# Mutating a nanobody against an RNA-binding S4 domain-containing protein

Target, an RNA-binding S4 domain-containing protein from unclassified Candidatus Eisenbacteria: MRFDLALFELRLFKSRTAAQEAIERGDARLNGGPVKPSHALKPGDRVTVAHGDRARTYEVLGLPRRGLGKEAARALVREIGEA

Starting nanobody (VHH): EVQLVESGGGLVQAGGSLRLFCAASGFTVSKYHIAWLRQAPGKRREWVADIIARGFIFYADSVKDRFTISRDNAKNTVSLQMNSLKPEDTAIYFCARHKHPKGLVFADMDKKEVYWGQGTQVTVSS

Predicted complex (target, then binder):
Amino acid sequence: MRFDLALFELRLFKSRTAAQEAIERGDARLNGGPVKPSHALKPGDRVTVAHGDRARTYEVLGLPRRGLGKEAARALVREIGEA
Amino acid sequence: EVQLVESGGGLVQAGGSLRLFCAASGFTVSKYHIAWLRQAPGKRREWVADIIARGFIFYADSVKDRFTISRDNAKNTVSLQMNSLKPEDTAIYFCARHKHPKGLVFADMDKKEVYWGQGTQVTVSS
């Protein structure tokens, strides 16, 4: 699954466009490093998201499906620390 | 003229420490994403760490917990404290900035969109 789509479907960003913009400006990272928005996300990957003055790191437990509710999407990530 | 000049490299034994400096001129370091990359002999340039304009810091897994990036706005420098050095850390280390303030160096490394320093050699002996 594309990184930009996954960030949106995991409810870490309010839209796919917001996710793509965050990736391109360096506010969303995959396994510690920058990647392209089209980069494939897989279970076991770590995602770091910088919002405002905070950054949070999540482990991806499974890939989201289209139309997943917020609670179901939240169950697919586990916060493991602040960056 | 935009310039980046690395310094602080040298020869050190494994387990030792070095501090690298990136002196910037022609721009303000706090307005740009500044990255450290390295290139070992016969290998491609590898992203090591960066600090984005608003101050968030990211590290490659291979250096996390050993290296610390910091920014000194008064001196207009970025530094890389390297602890617990290993022979595999041997490389030429570069600091870099994308031409565009919001651009990531990693995304455009192979294009004329990046200002590079000349590099500083770090050699870690076993």

The site takes in the target's helical Ile23–Arg25, the adjoining Gly26 and Asp27, strand residues including Arg29, Arg46 and Thr48, and loops around Pro34 and Asp53. The nanobody meets it with all three CDRs and some framework. Numbering is sequential along each chain, with no antibody scheme applied.

All structures and binding outcomes here are computed predictions, not lab measurements. Each variant is compared with the parent sequence, meaning the best design so far.

## Ile52→His and Phe56→Gln

For this variant, binding to the target probably deteriorates. In the parent's CDR2, Ile52 grazes target Asp27 and Arg29, while Phe56 lies across target Ala50 and Gly52–Ala55. Both replacements are polar and may cost hydrophobic packing, but the variant has no reliable pose to confirm that.

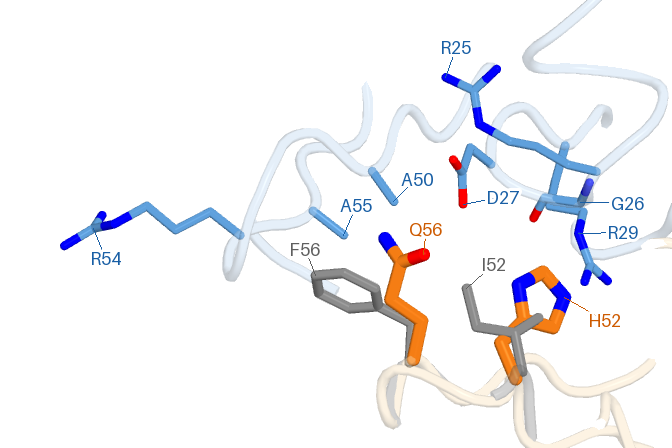
Ile52→His and Phe56→Gln laid onto the parent's pose, with old side chains gray, new ones orange and target residues, including Asp27, Arg29 and Ala50, blue. Throughout, dashed lines are the polar contacts of just the one model drawn; the discussion ignores those that don't recur across predictions.

## His100→Asn and Phe106→Leu

With these CDR3 mutations present, the binder's hold is predicted to tighten. Phe106 packs against target Pro34 alone, whereas Leu106 also reaches Val35 and Lys36, so a flexible aliphatic chain may follow this loop better than a flat ring. Binder Leu104 also picks up target Arg29. Position 100 makes no consistent contact either way, though an indirect contribution is possible. Both mutations carry forward.

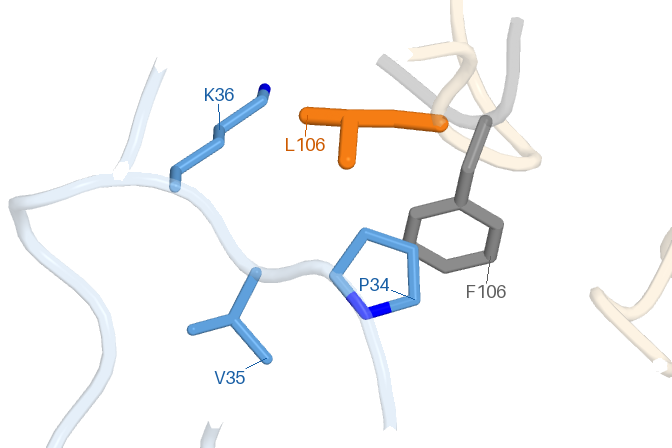
Phe106→Leu beside target Pro34, Val35 and Lys36.

## Asp50→Phe

Placed in the parent sequence, Asp50→Phe shifts predicted binding sharply for the worse. Asp50 in CDR2 forms a salt bridge with target Arg29. Phenylalanine removes the charge and adds bulk, either of which could explain why no convincing complex emerges.

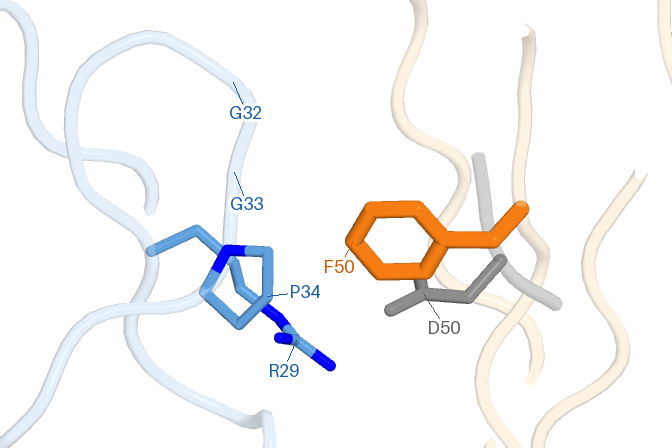
Asp50→Phe near target Arg29 and Gly32–Pro34.

## Arg54→His and Phe56→Trp

Here the two mutations greatly lower predicted binding. The binder's Arg54, in CDR2, pairs with target Asp27 and hydrogen-bonds to the backbone of target Ala50 and Gly52. Histidine, shorter and mostly neutral, is unlikely to do all that, and tryptophan may crowd the loop that Phe56 covers. The variant's placement is uncertain, and neither mutation can be singled out.

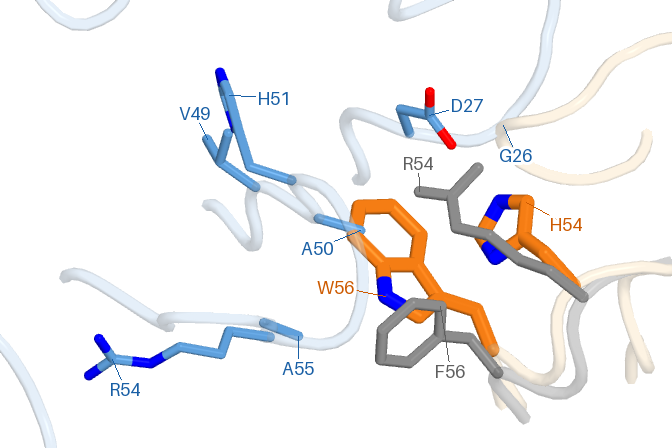
Arg54→His and Phe56→Trp laid onto the parent's pose near target Asp27, Ala50 and Ala55.

## Phe58→Met and Tyr59→Trp

For this CDR2 variant, binding probably deteriorates severely. Phe58 rests against target Arg29 and Thr48, while Tyr59 only brushes target Gly32. Losing a flat ring beside the arginine is one plausible cause and extra bulk at 59 is another, with no dependable pose to decide between them.

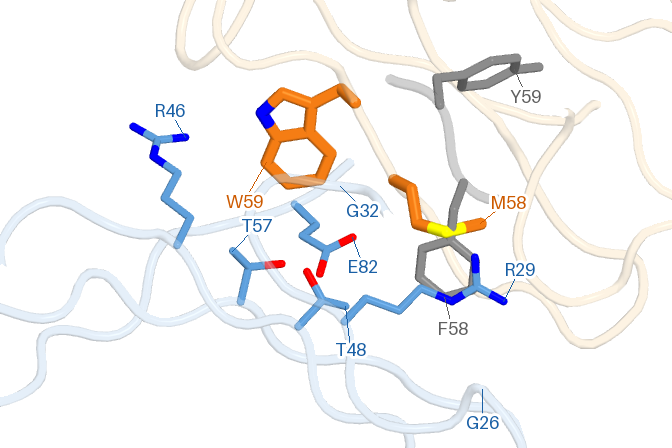
Phe58→Met and Tyr59→Trp near target Arg29, Gly32, Arg46 and Thr48.

## Phe56→Ile

Provided Phe56→Ile is present, the binder's hold is expected to tighten. The ring's broad contact with target Ala50 and Gly52–Ala55 narrows to Asp53 alone, while binder Arg54 gains packing against target Gly52. The smaller hydrophobe may let its neighbour settle against the loop, so touching more residues is not always an advantage. Ile56 joins the parent sequence.

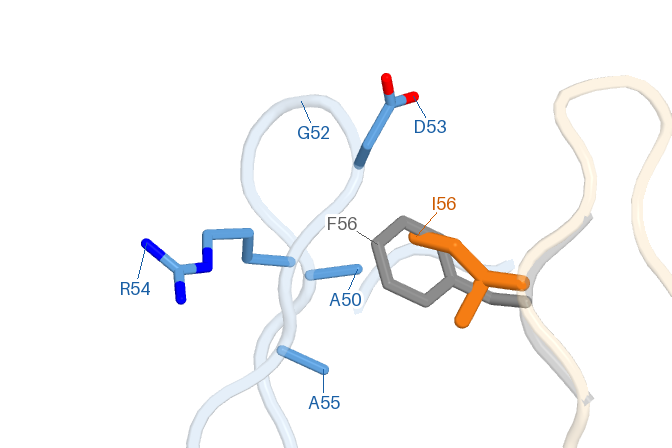
Phe56→Ile beside target Ala50 and Gly52–Ala55.

## Leu106→Lys

Leu106→Lys shifts modelled binding unfavorably. In this parent, leucine touches target Pro34 and Lys36, but lysine keeps only Pro34. Binder Arg54 also loses its packing on target Gly52. A positive charge near target Lys36 is probably unwelcome.

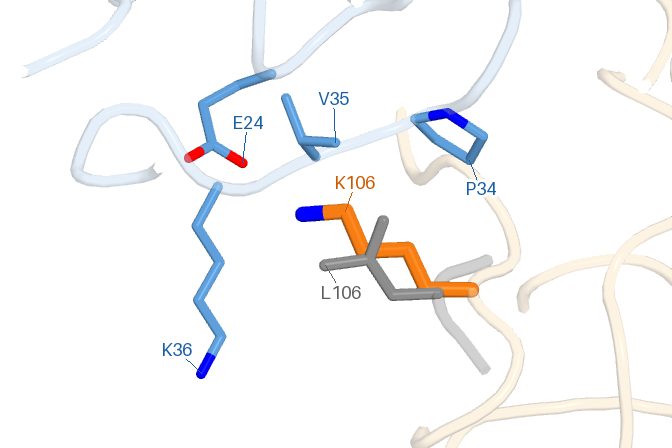
Leu106→Lys with target Glu24 and Pro34–Lys36.

## Phe58→Tyr and Leu104→Asp

Here predicted binding drops steeply, and the complex cannot be placed reliably. Leu104 in CDR3 sits against target Gly26, Arg29 and Pro34, where aspartate might pay a heavy price for burying its charge. Tyrosine adds a hydroxyl to the ring beside target Arg29 and Thr48, and this pair cannot tell us whether that alone is tolerated.

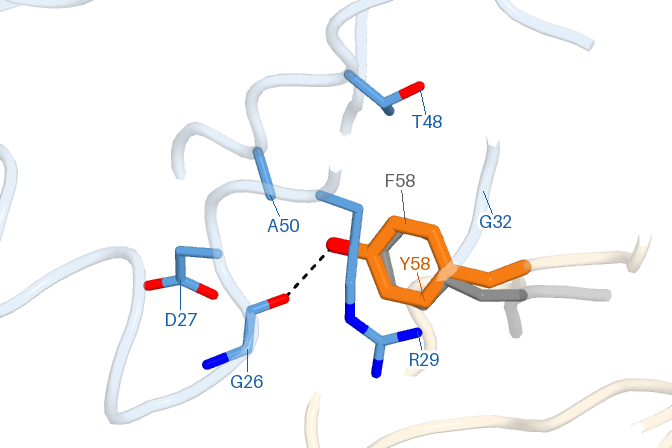
Phe58→Tyr near target Asp27, Arg29 and Thr48.

## Ile56→Leu and Lys102→Pro

For this variant, binding probably becomes much weaker. Ile56 contacts target Asp53, and Lys102 in CDR3 only skims target Glu24 and Arg25. Proline could distort CDR3, or leucine's different branching could fit poorly. Without a trustworthy pose, both remain guesses.

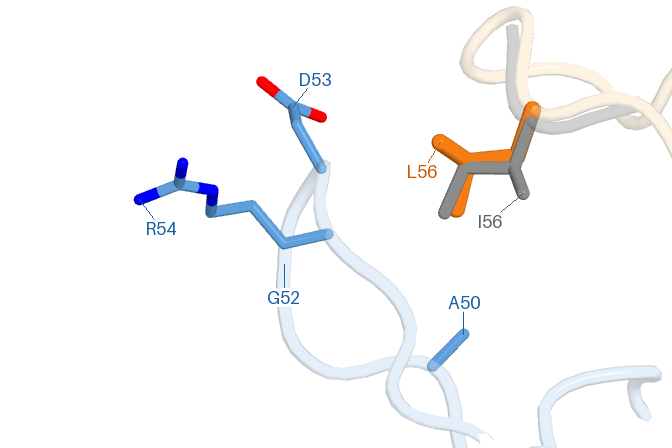
Ile56→Leu laid onto the parent's pose beside target Ala50 and Gly52–Arg54.

## Ile52→Leu and Leu104→Val

With both mutations present, the binder's hold is predicted to tighten greatly. Val104 keeps target Gly26 and Pro34, gives up Arg29, and gains both packing and a backbone-to-backbone hydrogen bond with target Glu24. The shorter side chain plausibly lets the CDR3 main chain approach the end of the helix.

Leu52 remains a light contact, adding target Gly26 to Asp27 and Arg29. The larger structural change is at 104, but neither mutation is tested alone. Both carry forward.

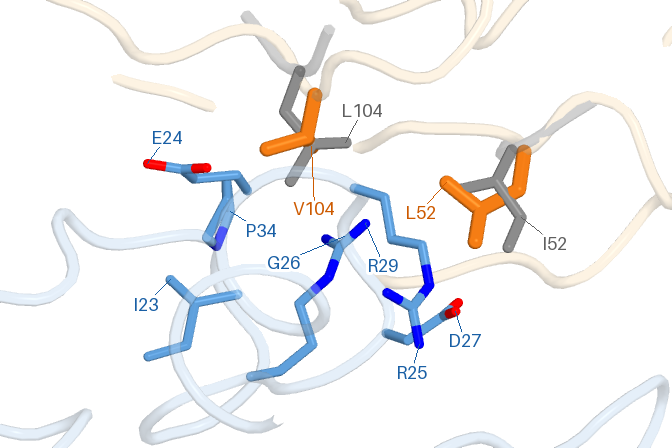
Ile52→Leu and Leu104→Val with target Ile23–Asp27, Arg29 and Pro34.

## Lys111→Asp

Placed in the parent sequence, Lys111→Asp leaves predicted binding about where it was. Neither side chain at this CDR3 position engages the target consistently, which likely explains why even a charge reversal matters little. The parent keeps Lys111.

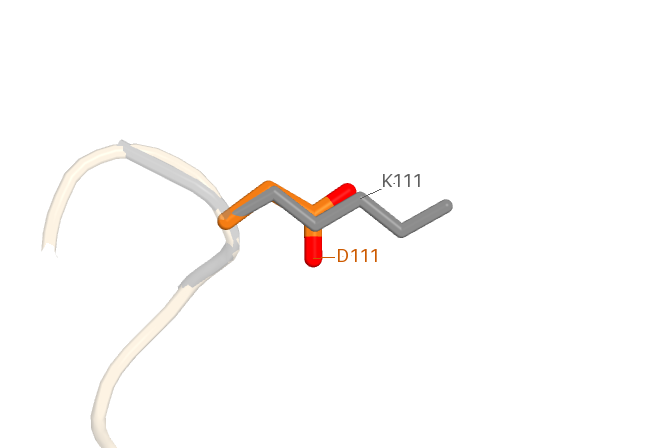
Lys111→Asp, with no target residue close enough to draw.

## Arg54→Tyr and Leu106→Gly

Here the pair lowers computed binding by a wide margin. Tyr54 still lies against target Gly52 but loses the hydrogen bond to its backbone, and the salt bridge with target Asp27 becomes a hydrogen bond. Gly106 barely reaches target Pro34, where leucine covers Pro34–Lys36.

Binder Val104 gains contact with target Arg25, while His33 in CDR1 loses its bond to that residue's backbone. Weakening two separate anchors probably accounts for the drop.

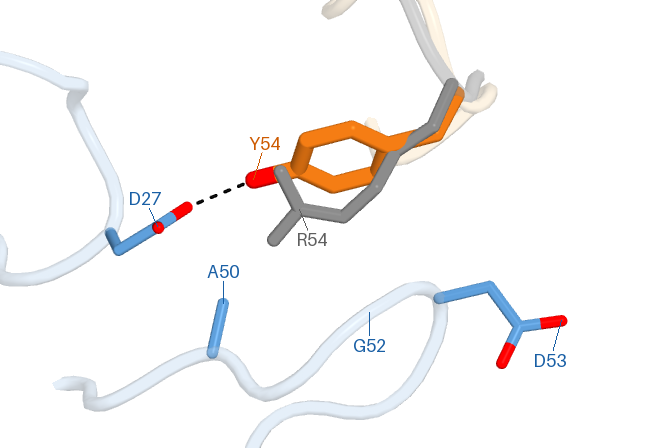
Arg54→Tyr near target Asp27, Ala50, Gly52 and Asp53.

## Val104→Pro and Leu106→Thr

For this variant, binding probably deteriorates a great deal. Pro104 packs against target Arg25, Gly26 and Pro34, but valine's contacts with target Glu24 disappear, including the backbone hydrogen bond. That fits proline's lack of an amide hydrogen. The shorter Thr106 retains target Pro34 and Val35 but misses Lys36, so both mutations may contribute.

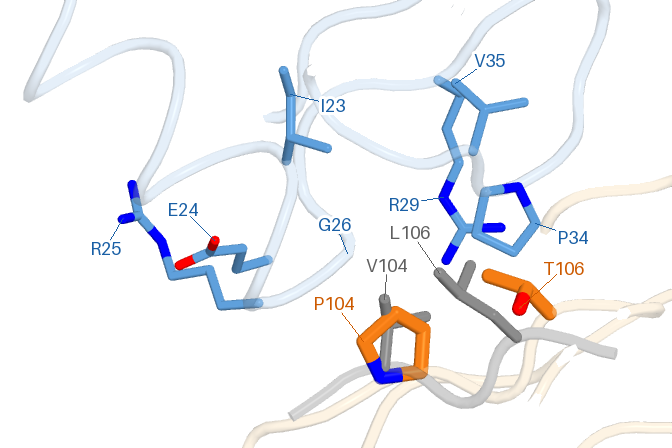
Val104→Pro and Leu106→Thr with target Ile23–Gly26, Pro34 and Val35.

## Gly103→Val

With Gly103→Val in CDR3, the binder's grip is expected to stay about the same. Valine turns a glancing contact with target Glu24 into packing. However, binder Val104 trades target Pro34 for Arg25, and binder His33 loses its hydrogen bond to the Arg25 backbone. Gains and losses seem to cancel, and Gly103 stays.

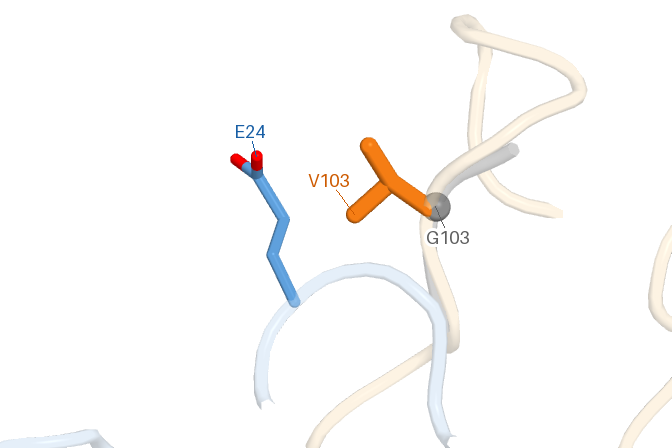
Gly103→Val beside target Glu24.

## Ile56→Phe and Leu106→Thr

Placed in the parent sequence, these mutations shift predicted binding very unfavorably. Phe56 spreads from target Asp53 onto target Ala50 and Arg54, while the binder's own Arg54 loses its packing on target Gly52. Thr106 again falls short of target Lys36. New packing by binder Val104 on target Arg25 and binder Asp108 on target Lys36 apparently cannot compensate. The result agrees with the earlier preference for Ile56, though threonine's share is unknown.

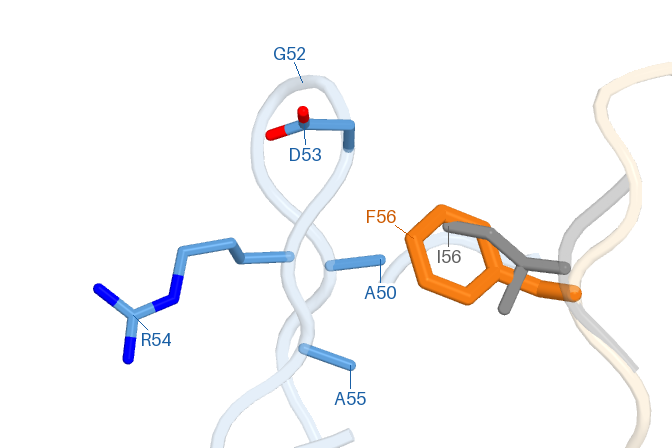
Ile56→Phe beside target Ala50 and Gly52–Ala55.

## Asp50→Tyr

Here Asp50→Tyr lowers modelled binding drastically, leaving no credible pose. Tyrosine can hydrogen-bond, but it is bulky and cannot replace the salt bridge with target Arg29. As with phenylalanine, lost charge and crowding are both possible causes.

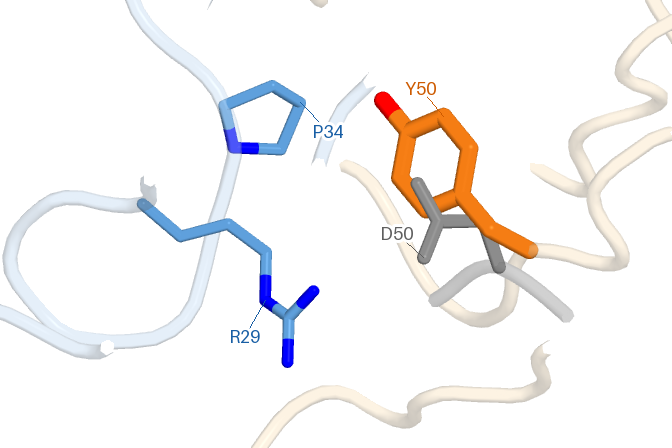
Asp50→Tyr near target Arg29 and Pro34.

## What this target wants from a binder

The best design overall carries Ile52→Leu, Phe56→Ile, His100→Asn, Leu104→Val and Phe106→Leu. Its interface is modelled confidently, and its predicted binding is far better than the starting nanobody's.

Final sequence: EVQLVESGGGLVQAGGSLRLFCAASGFTVSKYHIAWLRQAPGKRREWVADILARGIIFYADSVKDRFTISRDNAKNTVSLQMNSLKPEDTAIYFCARHKNPKGVVLADMDKKEVYWGQGTQVTVSS

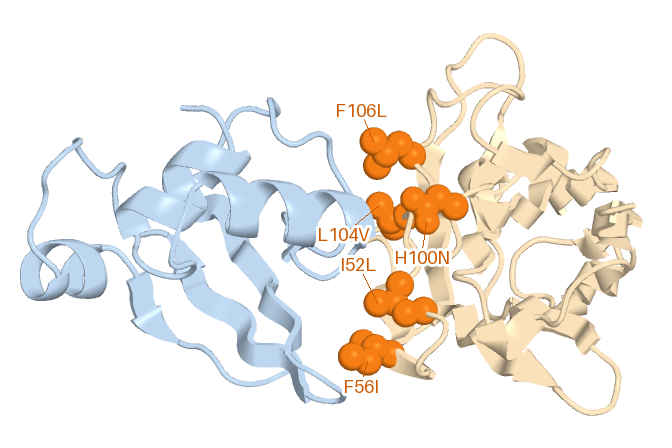
The whole final complex, with the target pale blue, the binder pale orange and side chains that differ from the start as orange spheres.

The predictions favor complementary charges in CDR2, with a small acid at 50 facing target Arg29 and arginine at 54 facing target Asp27. The final model also pairs binder Asp61 and Asp108 with target Arg46 and Lys36, respectively. Binder Trp47 covers target Gly32–Pro34, and binder His33 bonds to the target's Arg25 backbone. These last four binder positions are untested by mutation.

Around the charges, the predictions favor modest aliphatic side chains: isoleucine at 56 against target Asp53, valine at 104 with its backbone bonded to target Glu24, and leucine at 106 along target Pro34–Lys36. Leu52 accompanies them, and Phe58 stays against target Arg29 and Thr48. Of these, only 56 and 106 have support from single mutations.

They disfavor aromatics at 50, phenylalanine at 56 and lysine at 106. Paired mutations also argue, less directly, against replacing binder Arg54 or Phe58, shortening Leu106, or putting aspartate or proline at 104.